# Substitutions in a nanobody against a DUF4406 protein

The target was a bacterial DUF4406 domain-containing protein, possibly a single domain of it, and the binder was a 114-residue nanobody.

Target sequence: MRLYLAGPMTGYPDYNYPAFFAAADALRHAGYTILNPADIGLHPTWTWADYMRVGLDTLTTHAEAVAVLPGWEASRGARLEVRLARRLGLRVHTVFTWHALTPLFIPRRFTWSASAASVARILDSQ

Starting nanobody: QVQLVETGGGLVQPGGSLRLSCTASGFDFEIKLMTWYRQAPGKQRELVATIGTSGRFTNYTDSVRGRFTISRDNTKNMVYLQMNSLKPEDTAVYYCNVALSDSWGQGTQVTVSS

The site was largely helical. Target residues P37 to I40 lay near the loop residues H43 and W46, a helical stretch ran from D50 to H62, and R2, F21, R28 and L35 added further surface. Numbering is sequential along each chain and follows no antibody scheme.

All structures and binding effects here came from computation, not experiment. Each variant was built on, and compared with, the best design so far, the incumbent.

## 1. L33M/R56K

The L33M/R56K variant, set against the starting design, was a weaker predicted binder. In CDR1, L33 had rested against target I40 and V54; methionine kept I40 but traded V54 for W46. Position 56 in CDR2 only grazed target D57 with either side chain. The altered hydrophobic fit was the likelier cause, although the pair did not separate the two effects.

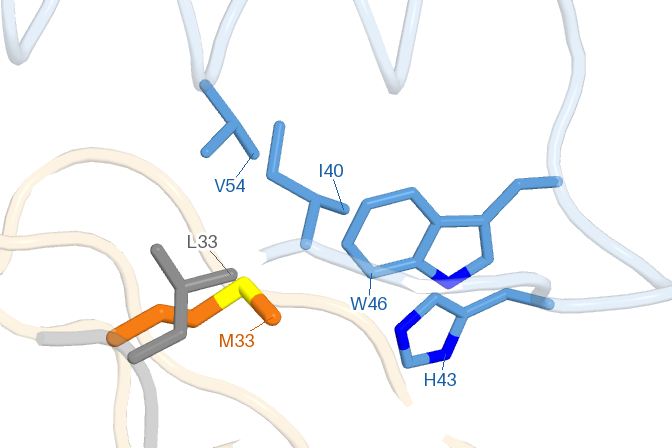
L33M near target I40, H43, W46 and V54, with the old side chain gray, the new one orange and target residues blue. Dashes in these pictures mark polar contacts in a single prediction; the text follows the consensus of the predictions, so the two can differ.

## 2. F57V

Swapping in F57V gave a stronger predicted binder, which became the incumbent. The CDR2 phenylalanine had spread over target W46, D50, R53 and V54. Valine covered R53, V54 and D57, and binder T53 gained packing against target T58. The compact side chain may have let the loop sit closer to the helix.

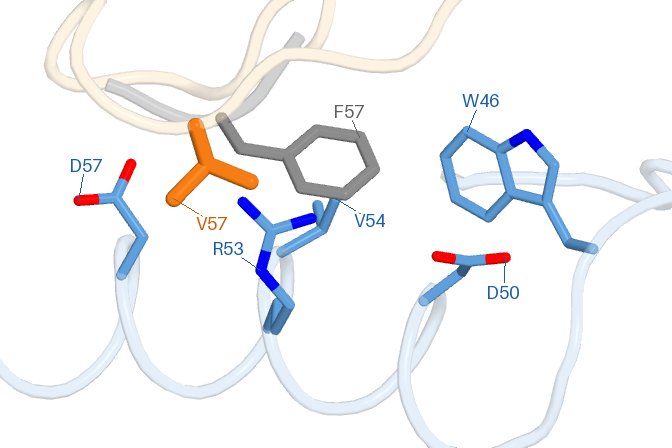
F57V with target W46, D50, R53, V54 and D57.

## 3. T35H

When introduced into this binder, T35H had essentially no effect on predicted binding and was not kept. The CDR1 threonine had made no persistent contact, and histidine only brushed target I40 and H43. Binder T53 gained a backbone hydrogen bond to target D57, while binder L100 lost its packing on target D39, changes that may have offset each other.

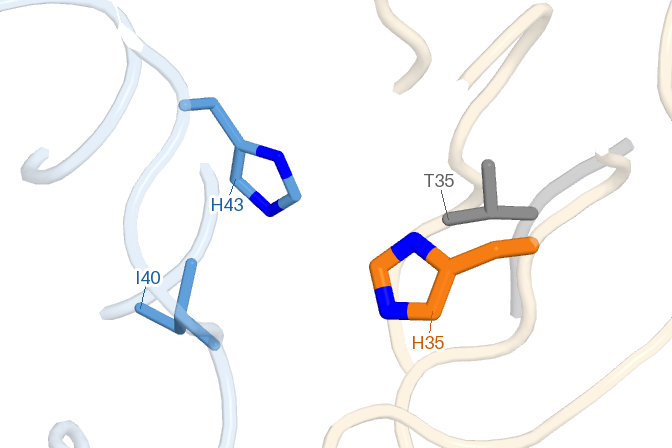
T35H with target I40 and H43.

## 4. G52Y

With G52Y, the modelled hold on the target was far looser. The CDR2 glycine had lain just within reach of target D57, and with tyrosine the complex could not be placed reliably. There was probably no room for a ring between loop and helix.

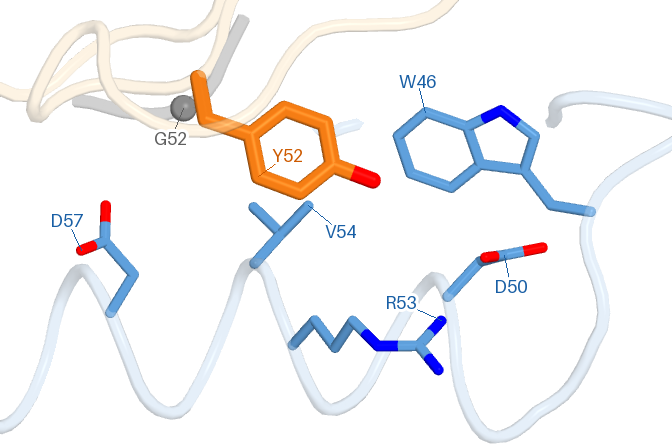
G52Y with target W46, D50, R53, V54 and D57.

## 5. G55S/R56K

G55S/R56K, compared with the incumbent, produced much looser predicted binding. In the incumbent, binder G55 skimmed target D57, while R56 formed a salt bridge with D57 and a hydrogen bond to target T61. Neither replacement held a lasting contact, and binder T53 lost its packing on target T58. Either CDR2 substitution could have been responsible.

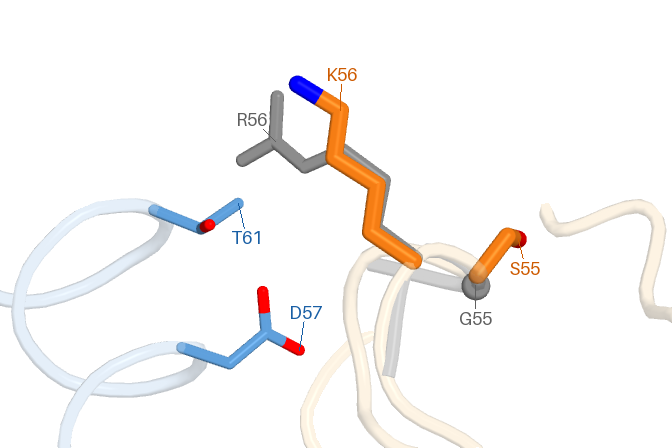
G55S/R56K with target D57 and T61.

## 6. G55H

The G55H variant was a weaker binder in the model. Histidine lost the glycine's marginal contact with target D57, and neighbouring binder S54 no longer lay against target T61. Glycine adopts backbone angles that other residues find costly, so a side chain here may have distorted the CDR2 turn.

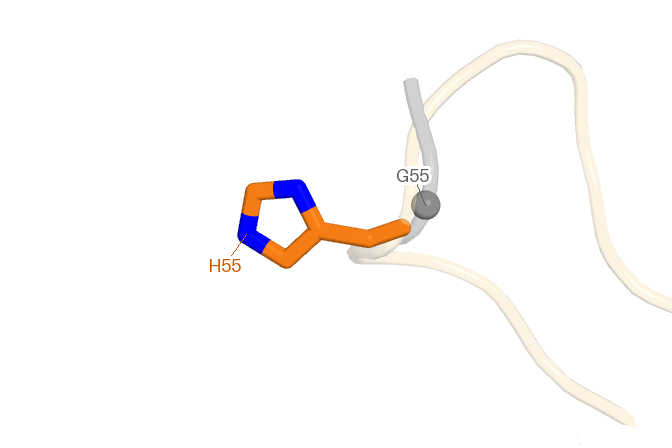
G55H, with no target residue close enough to be drawn.

## 7. R56K

With R56K alone, the nanobody was predicted to bind much like the incumbent, which stayed in place. Lysine kept the positive charge but lost both the salt bridge to target D57 and the hydrogen bond to target T61, so these apparently contributed little. That pointed to G55S, alone or in combination, as the trouble in variant 5.

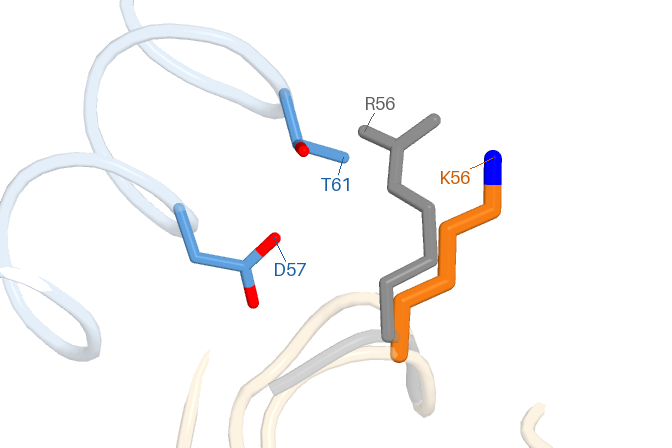
R56K with target D57 and T61.

## 8. G52S/V57R

Introducing G52S/V57R severely impaired predicted binding. Binder S52 gained a hydrogen bond to target D57, but the new arginine retained only the valine's contact with target R53, bringing two positive charges together. Binder L33, T53 and L100 also lost packing on target V54, T58 and D39, respectively. Repulsion, crowding at position 52, or both may have unseated the nanobody.

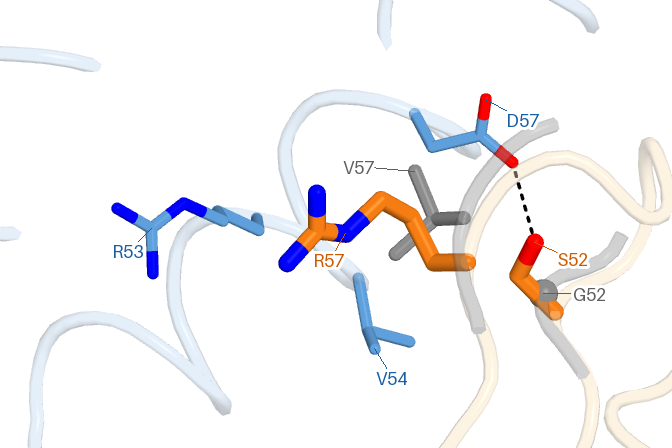
G52S/V57R with target R53, V54 and D57.

## 9. L33F/A99E

With L33F/A99E, the computed hold was tighter, and this variant became the incumbent. Phenylalanine kept the leucine's contacts with target I40 and V54 and added P37 and D39. In CDR3, A99 had touched target I40, whereas glutamate lay against D39, an awkward pairing of negative charges. Binder D28 gained a salt bridge with target R2 and binder T50 reached target I40, while binder K32 lost its salt bridge to D39. Fuller packing by the ring was a plausible explanation, but neither substitution was tested alone.

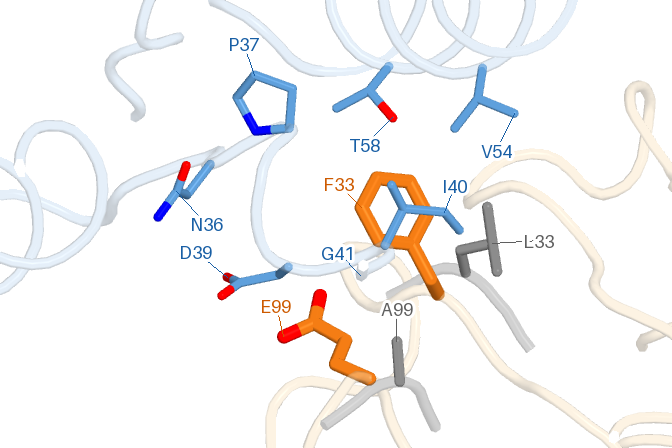
L33F/A99E with target residues including P37, D39, I40 and V54.

## 10. L100Y

L100Y produced far looser predicted binding than the incumbent. The CDR3 leucine had nestled against target F21, D39 and G41, and tyrosine left no dependable model of the complex. A long, rigid ring with a polar tip probably could not fit the same space.

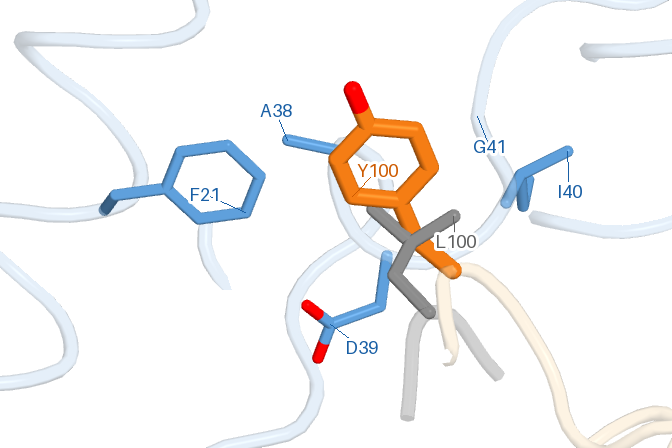
L100Y with target F21, A38, D39, I40 and G41.

## 11. F33W

The F33W variant was a much weaker predicted binder. Phenylalanine had fitted among target P37, D39, I40 and V54, but with tryptophan the docking became uncertain. The larger indole presumably overfilled this patch.

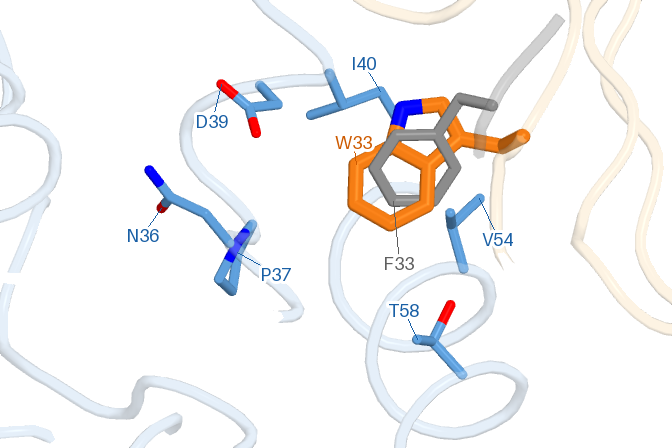
F33W with target residues including P37, D39, I40 and V54.

## 12. T53L

Swapping in T53L left the binder far weaker in the prediction. The CDR2 threonine had both hydrogen-bonded to and packed against target T58; leucine, with no hydroxyl, touched target H62 instead. In CDR1, E30 and I31 lost their packing on H62, and D28 lost its salt bridge to target R2. The longer side chain seemed to have displaced the neighbouring loop.

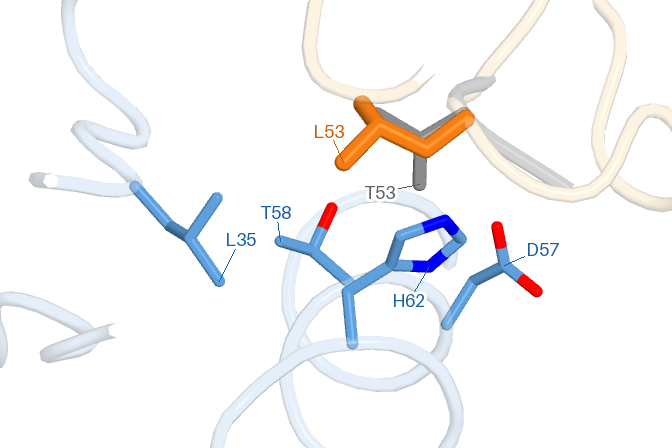
T53L with target L35, D57, T58 and H62.

## 13. F33H

In this binder, F33H impaired predicted binding. Histidine held on to target I40 but lost P37, D39 and V54, and binder T50 slipped off I40. A smaller, more polar ring was probably a poorer match for this mostly hydrophobic patch.

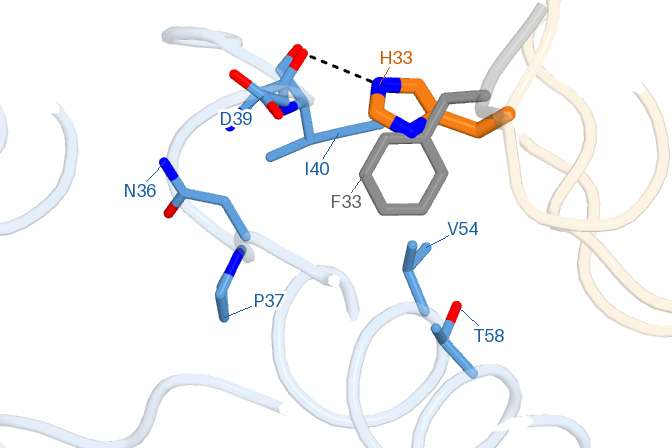
F33H with target residues including P37, D39, I40 and V54.

## 14. T53G/V57L

With T53G/V57L, the predicted hold was much looser. Glycine removed the side chain that had bonded to target T58, while leucine lengthened the one resting on target R53, V54 and D57. No reliable arrangement emerged, so there were no new contacts to read, and the loss could not be assigned to either substitution.

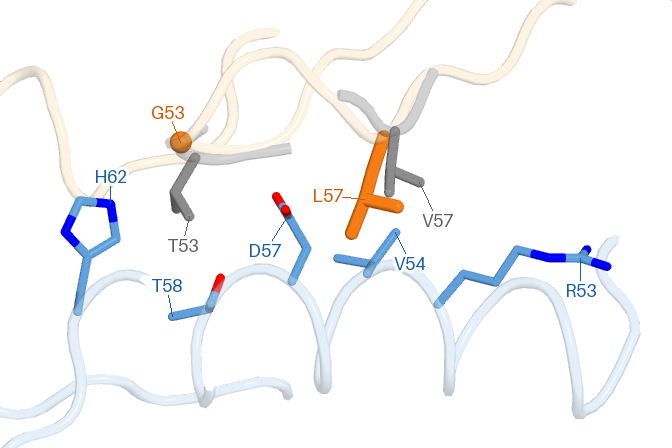
T53G/V57L laid onto the earlier design's pose, with target R53, V54, D57, T58 and H62.

## 15. K32S

K32S produced much looser computed binding. The CDR1 lysine had sat close to the like-charged target R28, and serine made no lasting contact. Binder D28 lost its salt bridge to target R2 and binder T50 lost target I40. Binder E99 moved away from the charge of target D39 and reached I40, and binder T53 gained a hydrogen bond to target H62. Removing two apparent repulsions should have helped, so the contacts did not readily explain a loss this large.

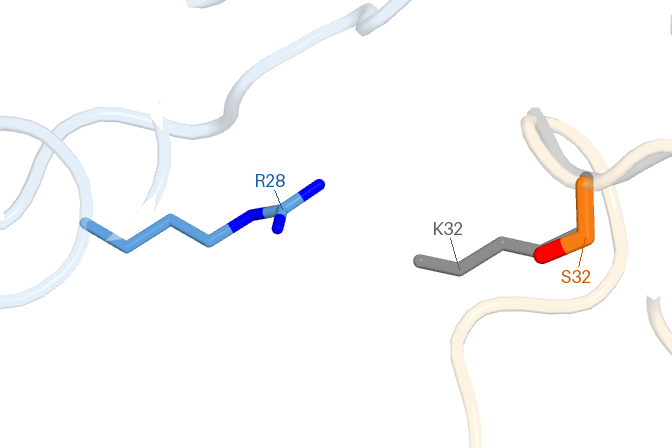
K32S with target R28.

## 16. V57L/N59R

The V57L/N59R variant, set against the incumbent, was a far weaker predicted binder. In CDR2, V57 had lain on target R53, V54 and D57, and N59 against target W46. With both lengthened, the model found no convincing placement. V57L was shared with variant 14, which made it suspect, but it was never isolated.

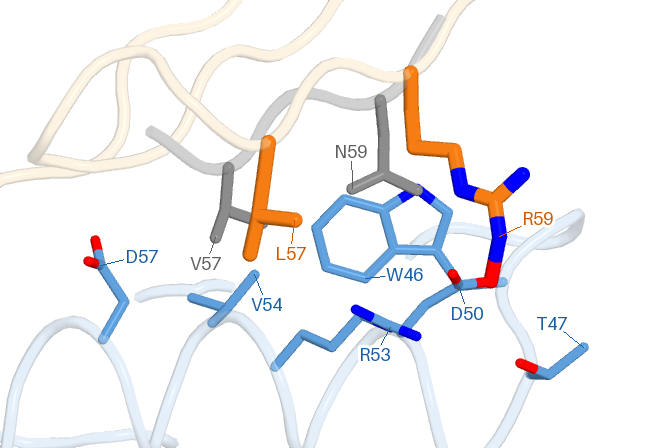
V57L/N59R with target residues including W46, R53, V54 and D57.

## 17. V57W

Swapping in V57W gave a much weaker predicted binder. The valine's seat on target R53, V54 and D57 gave way to an ill-defined complex. Phenylalanine had been accommodated here in the starting design, though less well than valine, and the indole probably exceeded the available room.

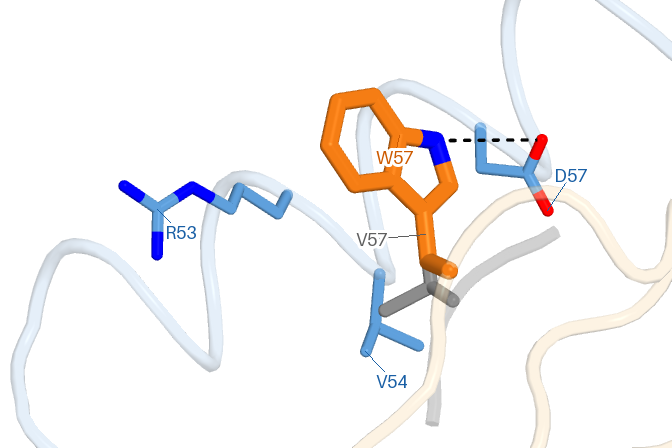
V57W with target R53, V54 and D57.

## 18. L100I

When introduced into this binder, L100I had no appreciable effect on predicted binding and was not adopted. Isoleucine kept the leucine's contacts with target F21 and D39 and gave up only G41. An aliphatic side chain of the same size apparently served about as well.

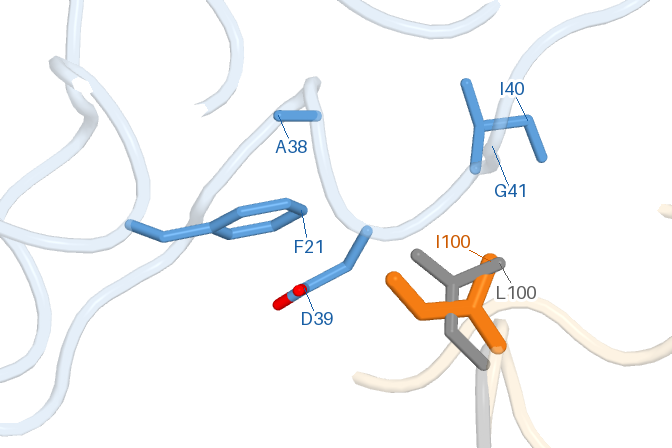
L100I with target F21, A38, D39, I40 and G41.

## 19. T50V/T53S

With T50V/T53S, the modelled hold was far looser. Binder T50 had packed against target I40 and W46, and binder T53 had engaged target T58. These CDR2 substitutions removed only a hydroxyl and a methyl group, respectively, yet no trustworthy pose remained. Either group may have mattered, and the pair did not show which.

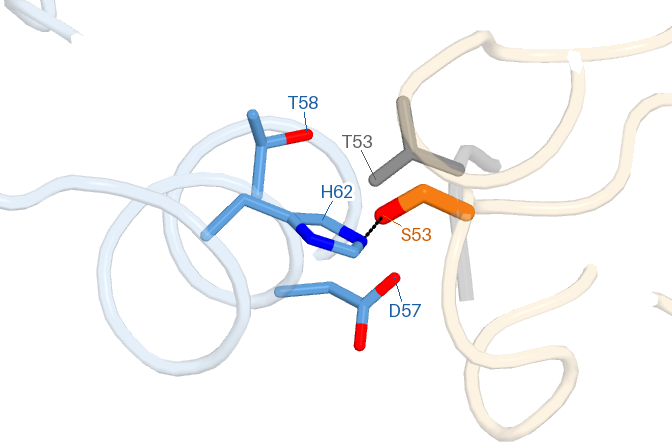
T53S with target D57, T58 and H62.

## The final design

The best design overall was variant 9, carrying L33F/F57V/A99E. It was predicted to bind far better than the starting nanobody, and its interface was modelled with confidence.

Final nanobody: QVQLVETGGGLVQPGGSLRLSCTASGFDFEIKFMTWYRQAPGKQRELVATIGTSGRVTNYTDSVRGRFTISRDNTKNMVYLQMNSLKPEDTAVYYCNVELSDSWGQGTQVTVSS

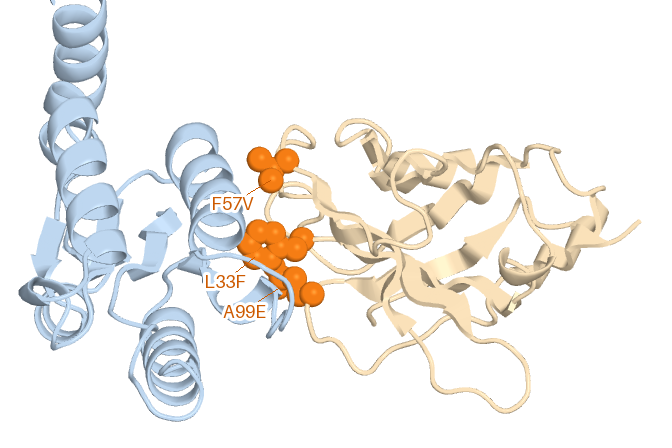
The whole final complex, with the target pale blue, the binder pale orange and the side chains that differ from the start as orange spheres.

## What this target wants from a binder

The predictions favored closely sized hydrophobic side chains at three binder positions: phenylalanine at 33 against target P37, D39, I40 and V54; valine at 57 on target R53, V54 and D57; and leucine or isoleucine at 100 against target F21 and D39. Tryptophan at 33 or 57, histidine at 33 and tyrosine at 100 were disfavored, and arginine beside target R53 looked a poor choice.

In CDR2, the models preferred glycine at 52 and 55 and threonine at 53, facing target T58, although several replacements were tested only in pairs. Binder S54 hydrogen-bonded to target D57, while binder T50 and N59 lay against target W46. In CDR1, the acidic D28 and E30 paired with target R2, and I31 packed on target L35 and H62. Substitutions were never tried at S54 or these three CDR1 positions.

Charge pairing alone was a poor guide. The predictions favored keeping binder K32 despite its positive neighbour, tolerated losing the salt bridge from binder R56, and never established whether E99 helped. Above all, they favored a snug fit, and avoiding extra bulk where CDR2 meets the helix.